A surface built of helices, where small apolar side chains lie among long charged ones, poses a double problem: a binder has to cover the greasy patch without stripping water from charges it cannot pair. The site on this chemosensory protein from Ditrysia was such a surface, and the binder was a nanobody. Every effect on binding described here, like every structure, came from computation rather than measurement.

The target sequence: MLAVCFLVYIVTPVLSDYYNPRYDDFDINPLIENDRILVSYSKCFLDQGPCTPEAKDFKKVIPEALESSCGKCSPKQKQLIKTVIRAIIAAHPYTWDQLVNKYDGEKKHRETFNKFLEEKDR

The starting nanobody: EVQLVESGGGLVQPGGSLTLSCAASGFTSPPPLMAWYRQAPGKKRELVAYIFGPDNTRYMKSVKGRFTISRDNAKNSVYLQMNSLRAEDTAVYYCAAEDLSIDKLYWGQGTLVTVSS

Here is the predicted structure of the unmutated complex.
Amino acid sequence: MLAVCFLVYIVTPVLSDYYNPRYDDFDINPLIENDRILVSYSKCFLDQGPCTPEAKDFKKVIPEALESSCGKCSPKQKQLIKTVIRAIIAAHPYTWDQLVNKYDGEKKHRETFNKFLEEKDR
Amino acid sequence: EVQLVESGGGLVQPGGSLTLSCAASGFTSPPPLMAWYRQAPGKKRELVAYIFGPDNTRYMKSVKGRFTISRDNAKNSVYLQMNSLRAEDTAVYYCAAEDLSIDKLYWGQGTLVTVSS
Repeated sequence: MLAVCFLVYIVTPVLSDYYNPRYDDFDINPLIENDRILVSYSKCFLDQGPCTPEAKDFKKVIPEALESSCGKCSPKQKQLIKTVIRAIIAAHPYTWDQLVNKYDGEKKHRETFNKFLEEKDR
Repeated sequence: EVQLVESGGGLVQPGGSLTLSCAASGFTSPPPLMAWYRQAPGKKRELVAYIFGPDNTRYMKSVKGRFTISRDNAKNSVYLQMNSLRAEDTAVYYCAAEDLSIDKLYWGQGTLVTVSS
């Protein structure tokens, strides 16, 4: 009788596929309802003004989020970022043009990212 | 080739209502952003309301609850229902649409709304 011990128990830790979930609960209402706050965040992203800790964290992920059309954003994070960007486009179209030039100056991601912005909200 | 044509402006008494319309032509697909701006004499043009996609709407604080923006993509039109009008709503109202694929913002010629006794 052969007893062969097989060591094939793979216990893998569950890894998050999304950005840090603490951002899911970020309150964007002051940002989109107050033009001065919206401008301040935009200036942070453009390196034209100071960043709050949250804005600094958001700024770090802008290149990857733009490239992947928020591919690593949780469903709540997608909703939040679309709402903020739509507000910038509507209220400050020249600022939006500056942001696109800074982060996607070769316009490689414009069509796919614009489709992401046009997705229906839940 | 793209044109935006506003209509519906006029003289109205305080507390009255108007509906502004804007017909867009020359777009190959519905523009993602359609908006209403206004410019009062001696003031900068300001965003009044926008609609992004089919139903994502936002309003400036002073008009929230009084104005309603809507769109009809089959007609490539955007509307602004203005209720409970006040003297400070007096302005030239401009329709705008943005084609995000080419970063181009198109403007109408404007329609005058006068709120006066």

Residues are numbered sequentially along each chain, not by an antibody scheme. The target's Ala87, Ile89, Ala90, Ala91 and Pro93 formed the apolar patch, with Arg86, Asp97, Arg110 and Glu118 around it. Every swap was made in the nanobody, and each variant was compared with the template, meaning the best design so far, initially the starting sequence.

The first variant combined S101Y and D103Q in CDR3. Ser101 had only grazed the target's Asn114, while Asp103 had formed salt bridges with the target's Lys107 and Arg110 and sat near the like charge of its Asp97. The pair came out behind in the prediction. No reliable binding pose emerged, so new contacts could not be read. Losing the salt bridges may have hurt, but so may the bulk of the tyrosine.

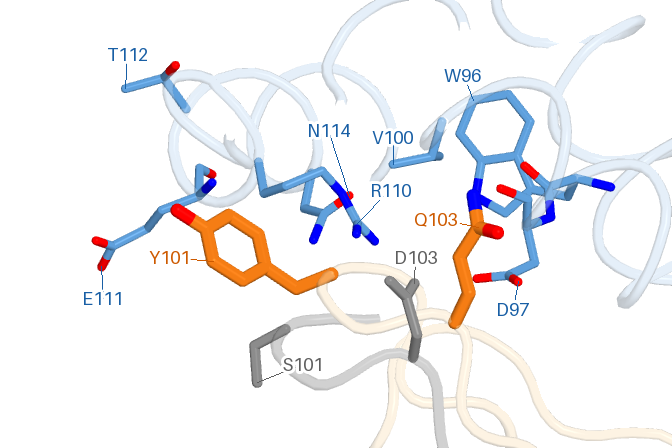
S101Y and D103Q laid onto the template's pose near target Asp97, Arg110 and Asn114, with old side chains gray, new ones orange and target residues blue. Dashes in these pictures mark polar contacts in a single prediction; a bond that most other predictions lack is treated as absent in the text.

N56Q lengthened a CDR2 side chain that had rested against the target's Arg86. In the prediction this variant fell behind, and its placement was uncertain. Glutamine keeps the amide and adds one methylene, so the extra reach or flexibility was the likely cost.

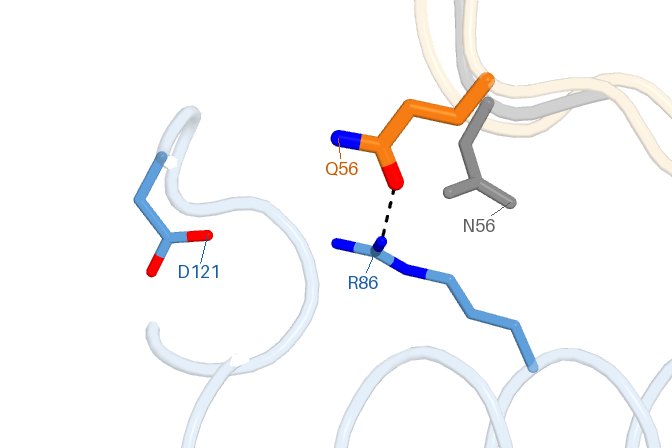
N56Q beside target Arg86 and Asp121.

Next came F52M with L105R. Phe52 in CDR2 had lain against the target's Arg86, Ile89, Leu117 and Glu118, and Leu105 in CDR3 against its Pro93. The variant came out behind, without a trustworthy pose. Either trading a rigid ring for a flexible chain or bringing a charge to an apolar contact could have been responsible.

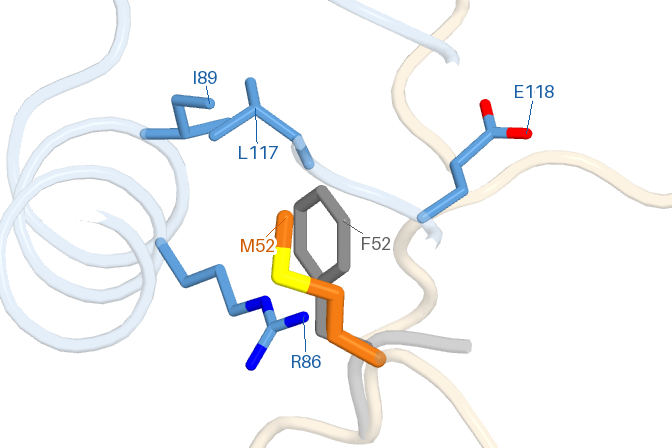
F52M laid onto the template's pose, among target Arg86, Ile89, Leu117 and Glu118.

L33Q and L100V changed two leucines that shared the target's Ile89. Leu33 in CDR1 had also touched target Ala90, while Leu100 in CDR3 had touched target Asn114 and made a backbone hydrogen bond to target Arg110. The prediction put the pair behind and left its position unresolved. A polar amide and a shorter branch might each have covered Ile89 less well.

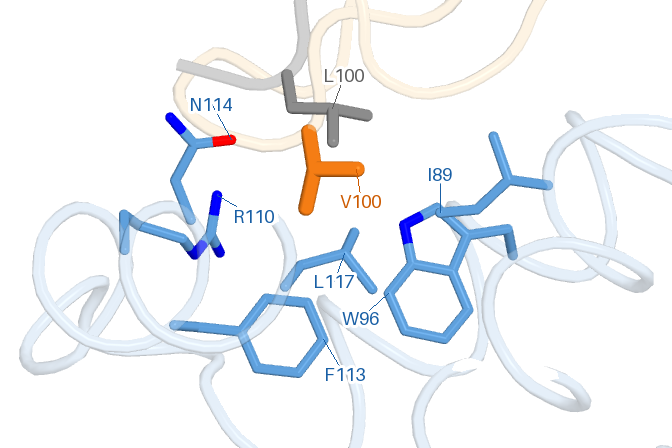
L100V near target Ile89, Arg110 and Asn114.

Y50F was paired with L100W. Tyr50 in CDR2 had stretched across the target's Arg86, Ala87 and Ala90, and Leu100 had met its Ile89 and Asn114. This variant also trailed the template. With no dependable pose, the missing hydroxyl and the much larger indole both remained possible causes.

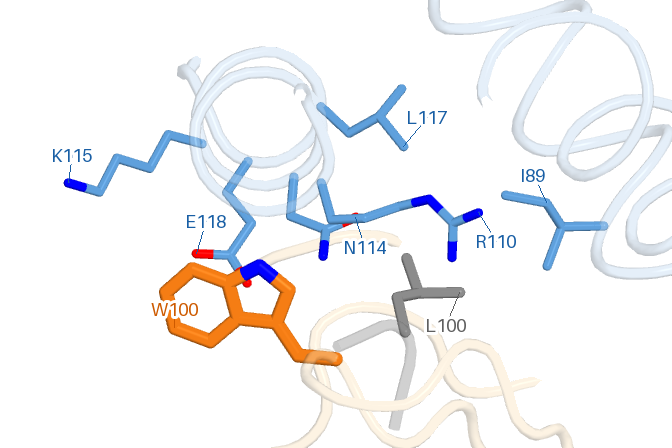
L100W with target Ile89, Asn114, Leu117 and Glu118.

F52N, on its own, replaced the ring that had bridged the target's Arg86 and Ile89 to its Leu117 and Glu118. It came out behind in the prediction and could not be placed with confidence. A small polar amide probably could not supply the broad apolar face that this spot seemed to favor.

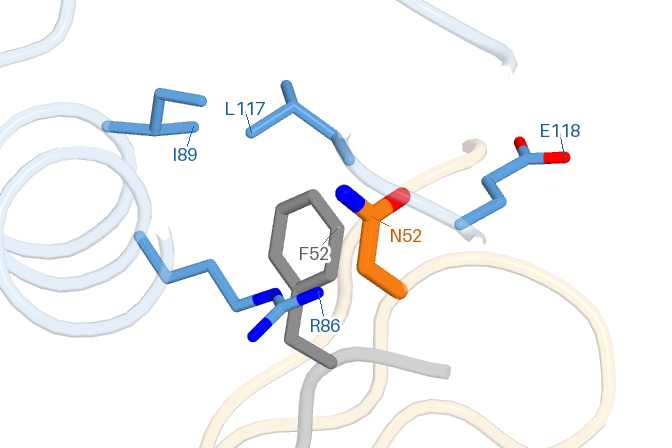
F52N among target Arg86, Ile89, Leu117 and Glu118.

Y50S and F52W altered both CDR2 rings that had leaned on the target's Arg86, shrinking one and enlarging the other. The result was predicted to lie behind the template, with no settled pose. Serine may have left a gap, or tryptophan may have crowded its neighbors.

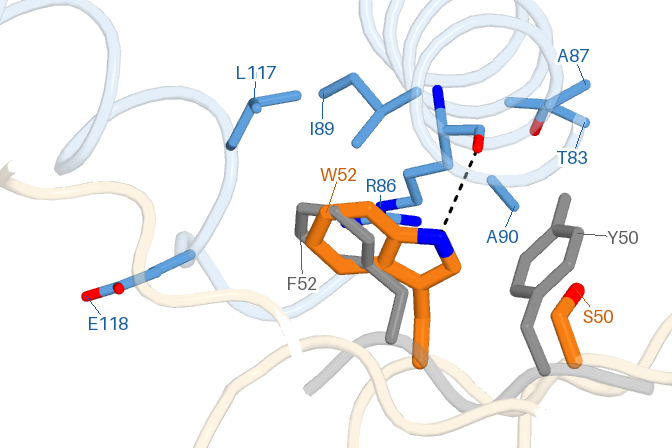
Y50S and F52W facing target Arg86, Ala87, Ala90 and Leu117.

Y50F was then made alone, removing only the hydroxyl from the ring over the target's Arg86, Ala87 and Ala90. The variant came out behind, and its geometry was uncertain. Because the ring was retained, the comparison suggested that the hydroxyl itself contributed, perhaps as a polar tip at the edge of the patch.

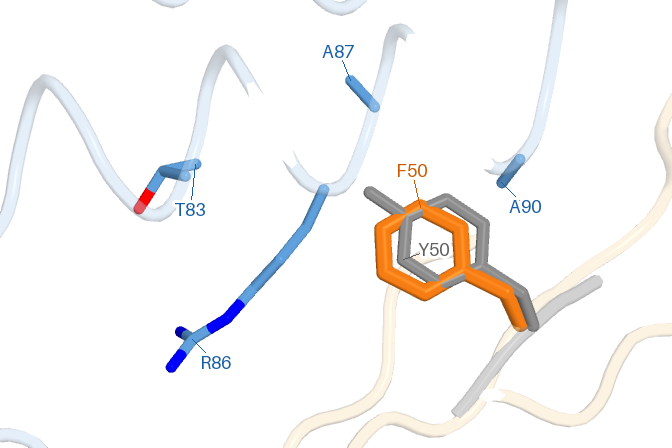
Y50F over target Thr83, Arg86, Ala87 and Ala90.

Y50R put a long cationic chain where the tyrosine had covered those same target residues. The prediction placed it behind and offered no reliable pose. Repulsion from the target's Arg86 was a plausible cause, as was losing a flat ring over the alanines.

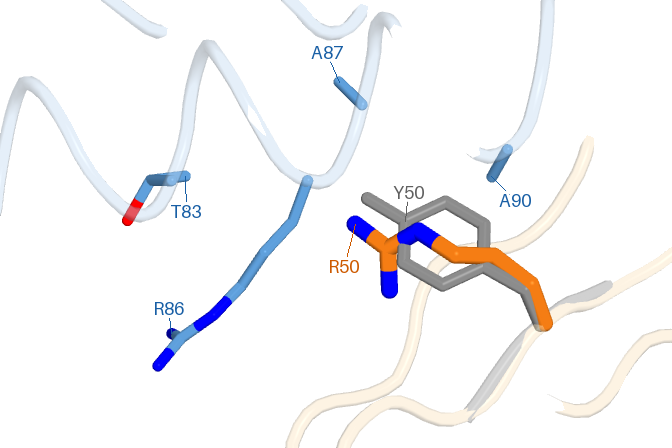
Y50R laid onto the template's pose, beside target Arg86, Ala87 and Ala90.

E98Y changed a CDR3 glutamate that had only brushed the target's Ile89 and Pro93. This variant came out far ahead in the prediction and became the template. Tyr98 packed against Ile89, probably giving that apolar side chain a better neighbor than a carboxylate, which is costly to take out of water. The binder's Phe52 and Leu100 both let go of Ile89, with Leu100 now meeting target Leu117 and Glu118. Binder Lys64 gained a salt bridge to target Glu33, while binder Asn56 lost its contact with target Arg86.

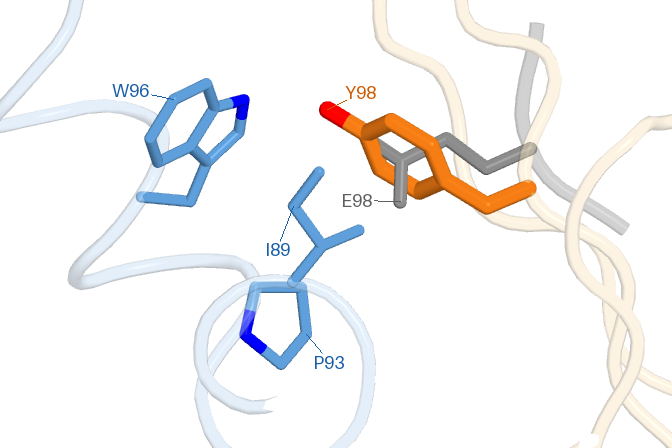
E98Y next to target Ile89, Pro93 and Trp96.

Y50I was made on this template, where Tyr50 had kept its packing and also hydrogen-bonded to the backbone of the target's Ala87. The variant fell far behind, with no credible placement. Isoleucine offers neither a ring nor a hydroxyl, so hydrophobicity alone appeared insufficient here.

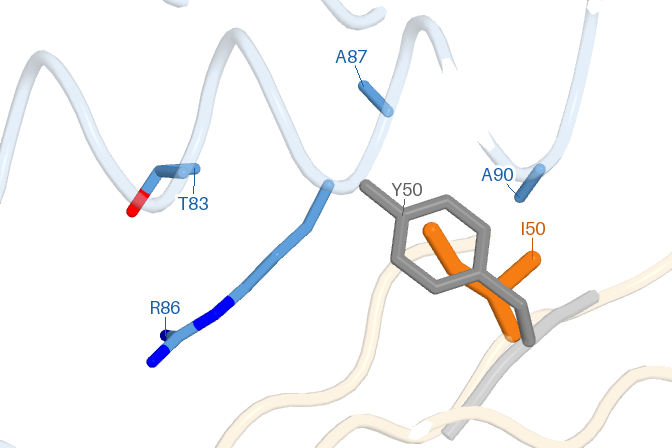
Y50I by target Arg86, Ala87 and Ala90.

L105I moved the branch point of the side chain that had rested on the target's Pro93. It came out about level in the prediction and was not carried forward. Ile105 still covered Pro93, although binder Leu100 lost contact with target Glu118. The proline seemed to accept either isomer.

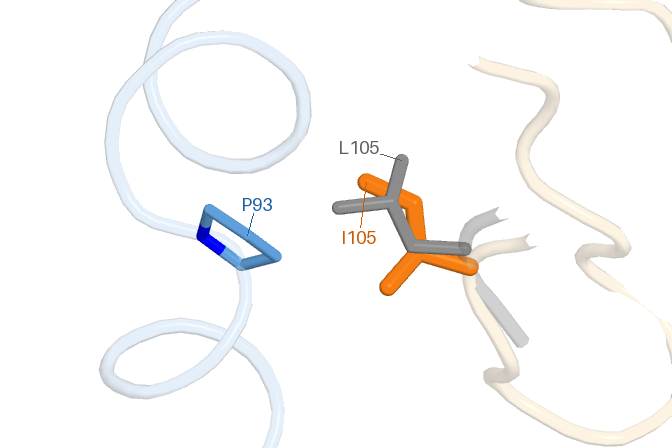
L105I against target Pro93.

F52I and L100R replaced two residues that had both pressed on the target's Leu117 and Glu118. Phe52 had also touched target Arg86, and Leu100 had made a backbone hydrogen bond to target Asn114. The prediction left this pair far behind, without a clear pose. Arginine might in principle have paired with Glu118, but either swap could have spoiled the apolar cover over Leu117.

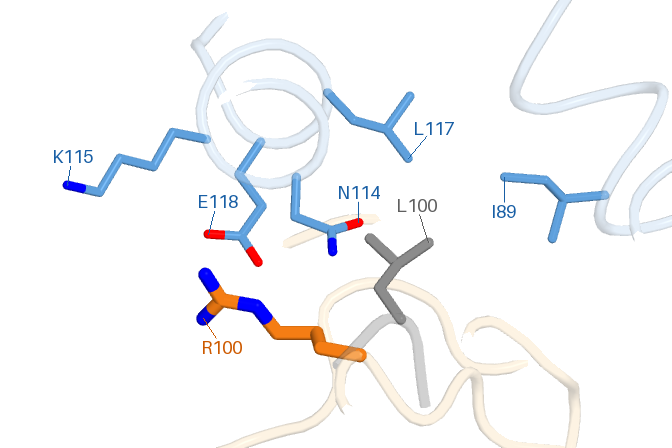
L100R near target Asn114, Leu117 and Glu118.

Y50L exchanged the tyrosine, with its packing and its hydrogen bond to the target's Ala87, for leucine. It too came out far behind and could not be reliably positioned. Since leucine and isoleucine fared alike, the loss of tyrosine probably mattered more than how its replacement branched.

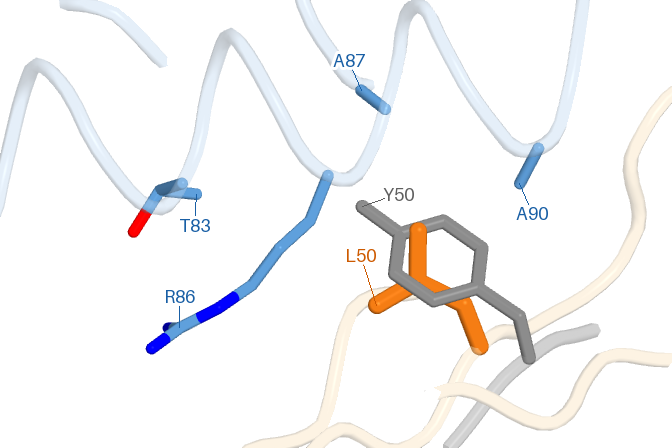
Y50L facing target Thr83, Arg86, Ala87 and Ala90.

L33F came with R58K. Leu33 had sat on the target's Ile89 and Ala90, and Arg58 in CDR2 on its Ile32. In the prediction the variant landed far behind. Phe33 kept the leucine's partners, but Lys58 scarcely reached Ile32. Binder Asn56 gained target Arg86, and binder Tyr98 gained target Pro93 and Trp96. However, framework Leu47 lost target Ala91, and Tyr50 lost both its packing and its hydrogen bond at target Ala87. The larger ring may have tilted the binder off the alanines, or lysine may have loosened one edge.

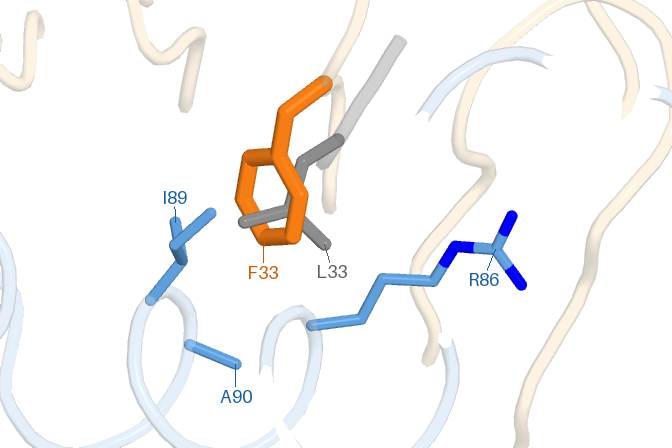
L33F with target Arg86, Ile89 and Ala90.

P32A was combined with L105I. Pro32 in CDR1 had touched the target's Glu118, and Leu105 its Pro93. The pair came out ahead in the prediction, and both swaps entered the template. Ala32 and Ile105 kept the same partners, so the contacts did not explain the gain. L105I alone had been about level, which pointed to P32A or to the combination, perhaps because removing proline let CDR1 relax.

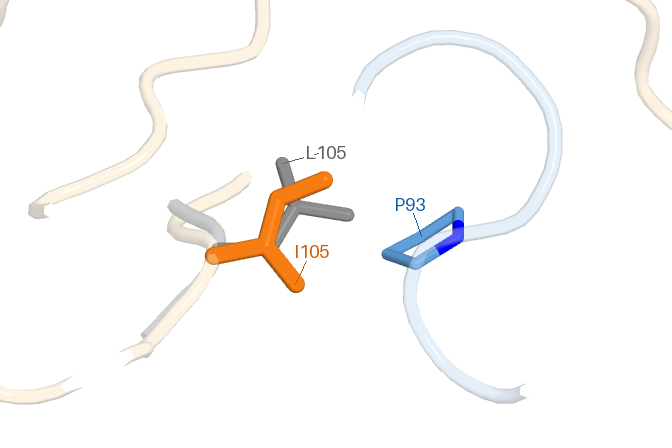
L105I beside target Pro93.

Y50L was tried on the updated template, where Tyr50 had still lain across the target's Arg86, Ala87 and Ala90. Once more the prediction put it far behind, with no dependable pose. This template lacked the hydrogen bond to Ala87, which suggested that the ring's shape mattered as well as its hydroxyl.

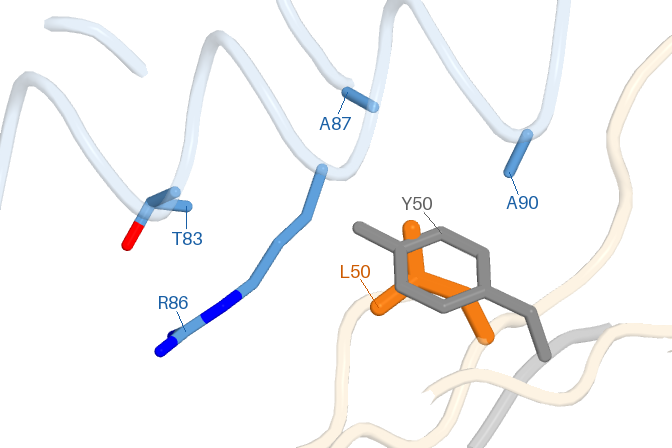
Y50L over target Arg86, Ala87 and Ala90.

D103Q changed an aspartate that by now had made only glancing contact with the target's Trp96 and Arg110. The variant came out ahead in the prediction and became the template. Gln103 packed against target Val100 and hydrogen-bonded to Arg110, while binder Tyr98 gained a hydrogen bond to target Asp97 and binder Ile105 reached target Tyr94. A longer, neutral amide probably engaged the arginine without bringing negative charge near Asp97. The same swap had fallen behind alongside S101Y, possibly because of that partner or because Asp103 then had salt bridges to lose.

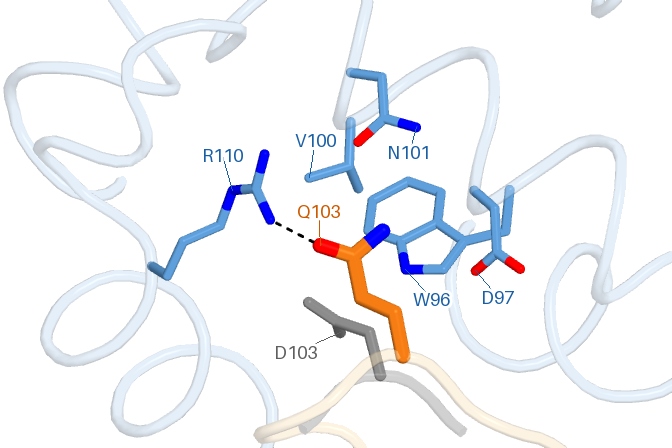
D103Q among target Trp96, Asp97, Val100 and Arg110.

The best design overall carried P32A, E98Y, D103Q and L105I. It came out far ahead of the start in the prediction, with a confidently modelled interface.

Its sequence: EVQLVESGGGLVQPGGSLTLSCAASGFTSPPALMAWYRQAPGKKRELVAYIFGPDNTRYMKSVKGRFTISRDNAKNSVYLQMNSLRAEDTAVYYCAAYDLSIQKIYWGQGTLVTVSS

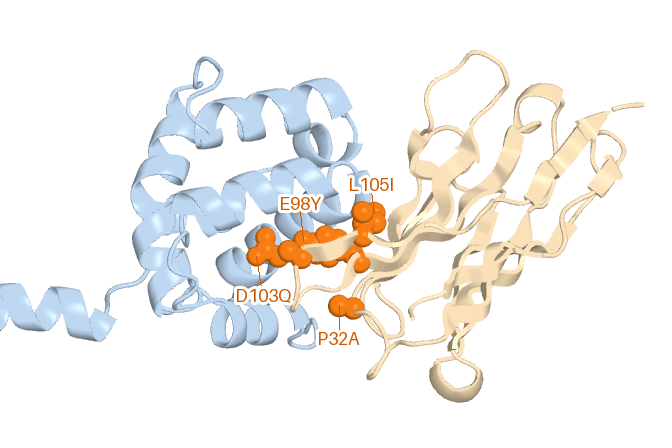
The whole final complex, with the target pale blue, the binder pale orange and the side chains changed by P32A, E98Y, D103Q and L105I as orange spheres.

The predictions favored a binder that covered the target's Ile89, Ala90 and Pro93 with aliphatic and aromatic side chains. Binder Leu33, Leu47 and Ile105 supplied the aliphatic part, and framework Tyr37 hydrogen-bonded to the backbone of target Ala90. Tyrosine was much preferred to glutamate at binder position 98, where it finally lay against target Ile89, Pro93 and Trp96. Position 50 called for tyrosine, apparently for both ring and hydroxyl, and position 52 did best with phenylalanine. Leu100 and Arg58 also contributed binder contacts, though they were only ever changed alongside other residues.

Around that center, the predictions favored neutral amides of suitable length on the binder: Gln103 toward target Arg110 once Tyr98 was present, and Asn56, which ended up hydrogen-bonded to target Asp121. They also favored binder Ala32 together with Ile105. They argued against replacing the binder's Tyr50, putting a small polar residue at position 52 or lengthening Asn56, and against leaving an unpaired carboxylate beside the target's apolar patch or its Asp97.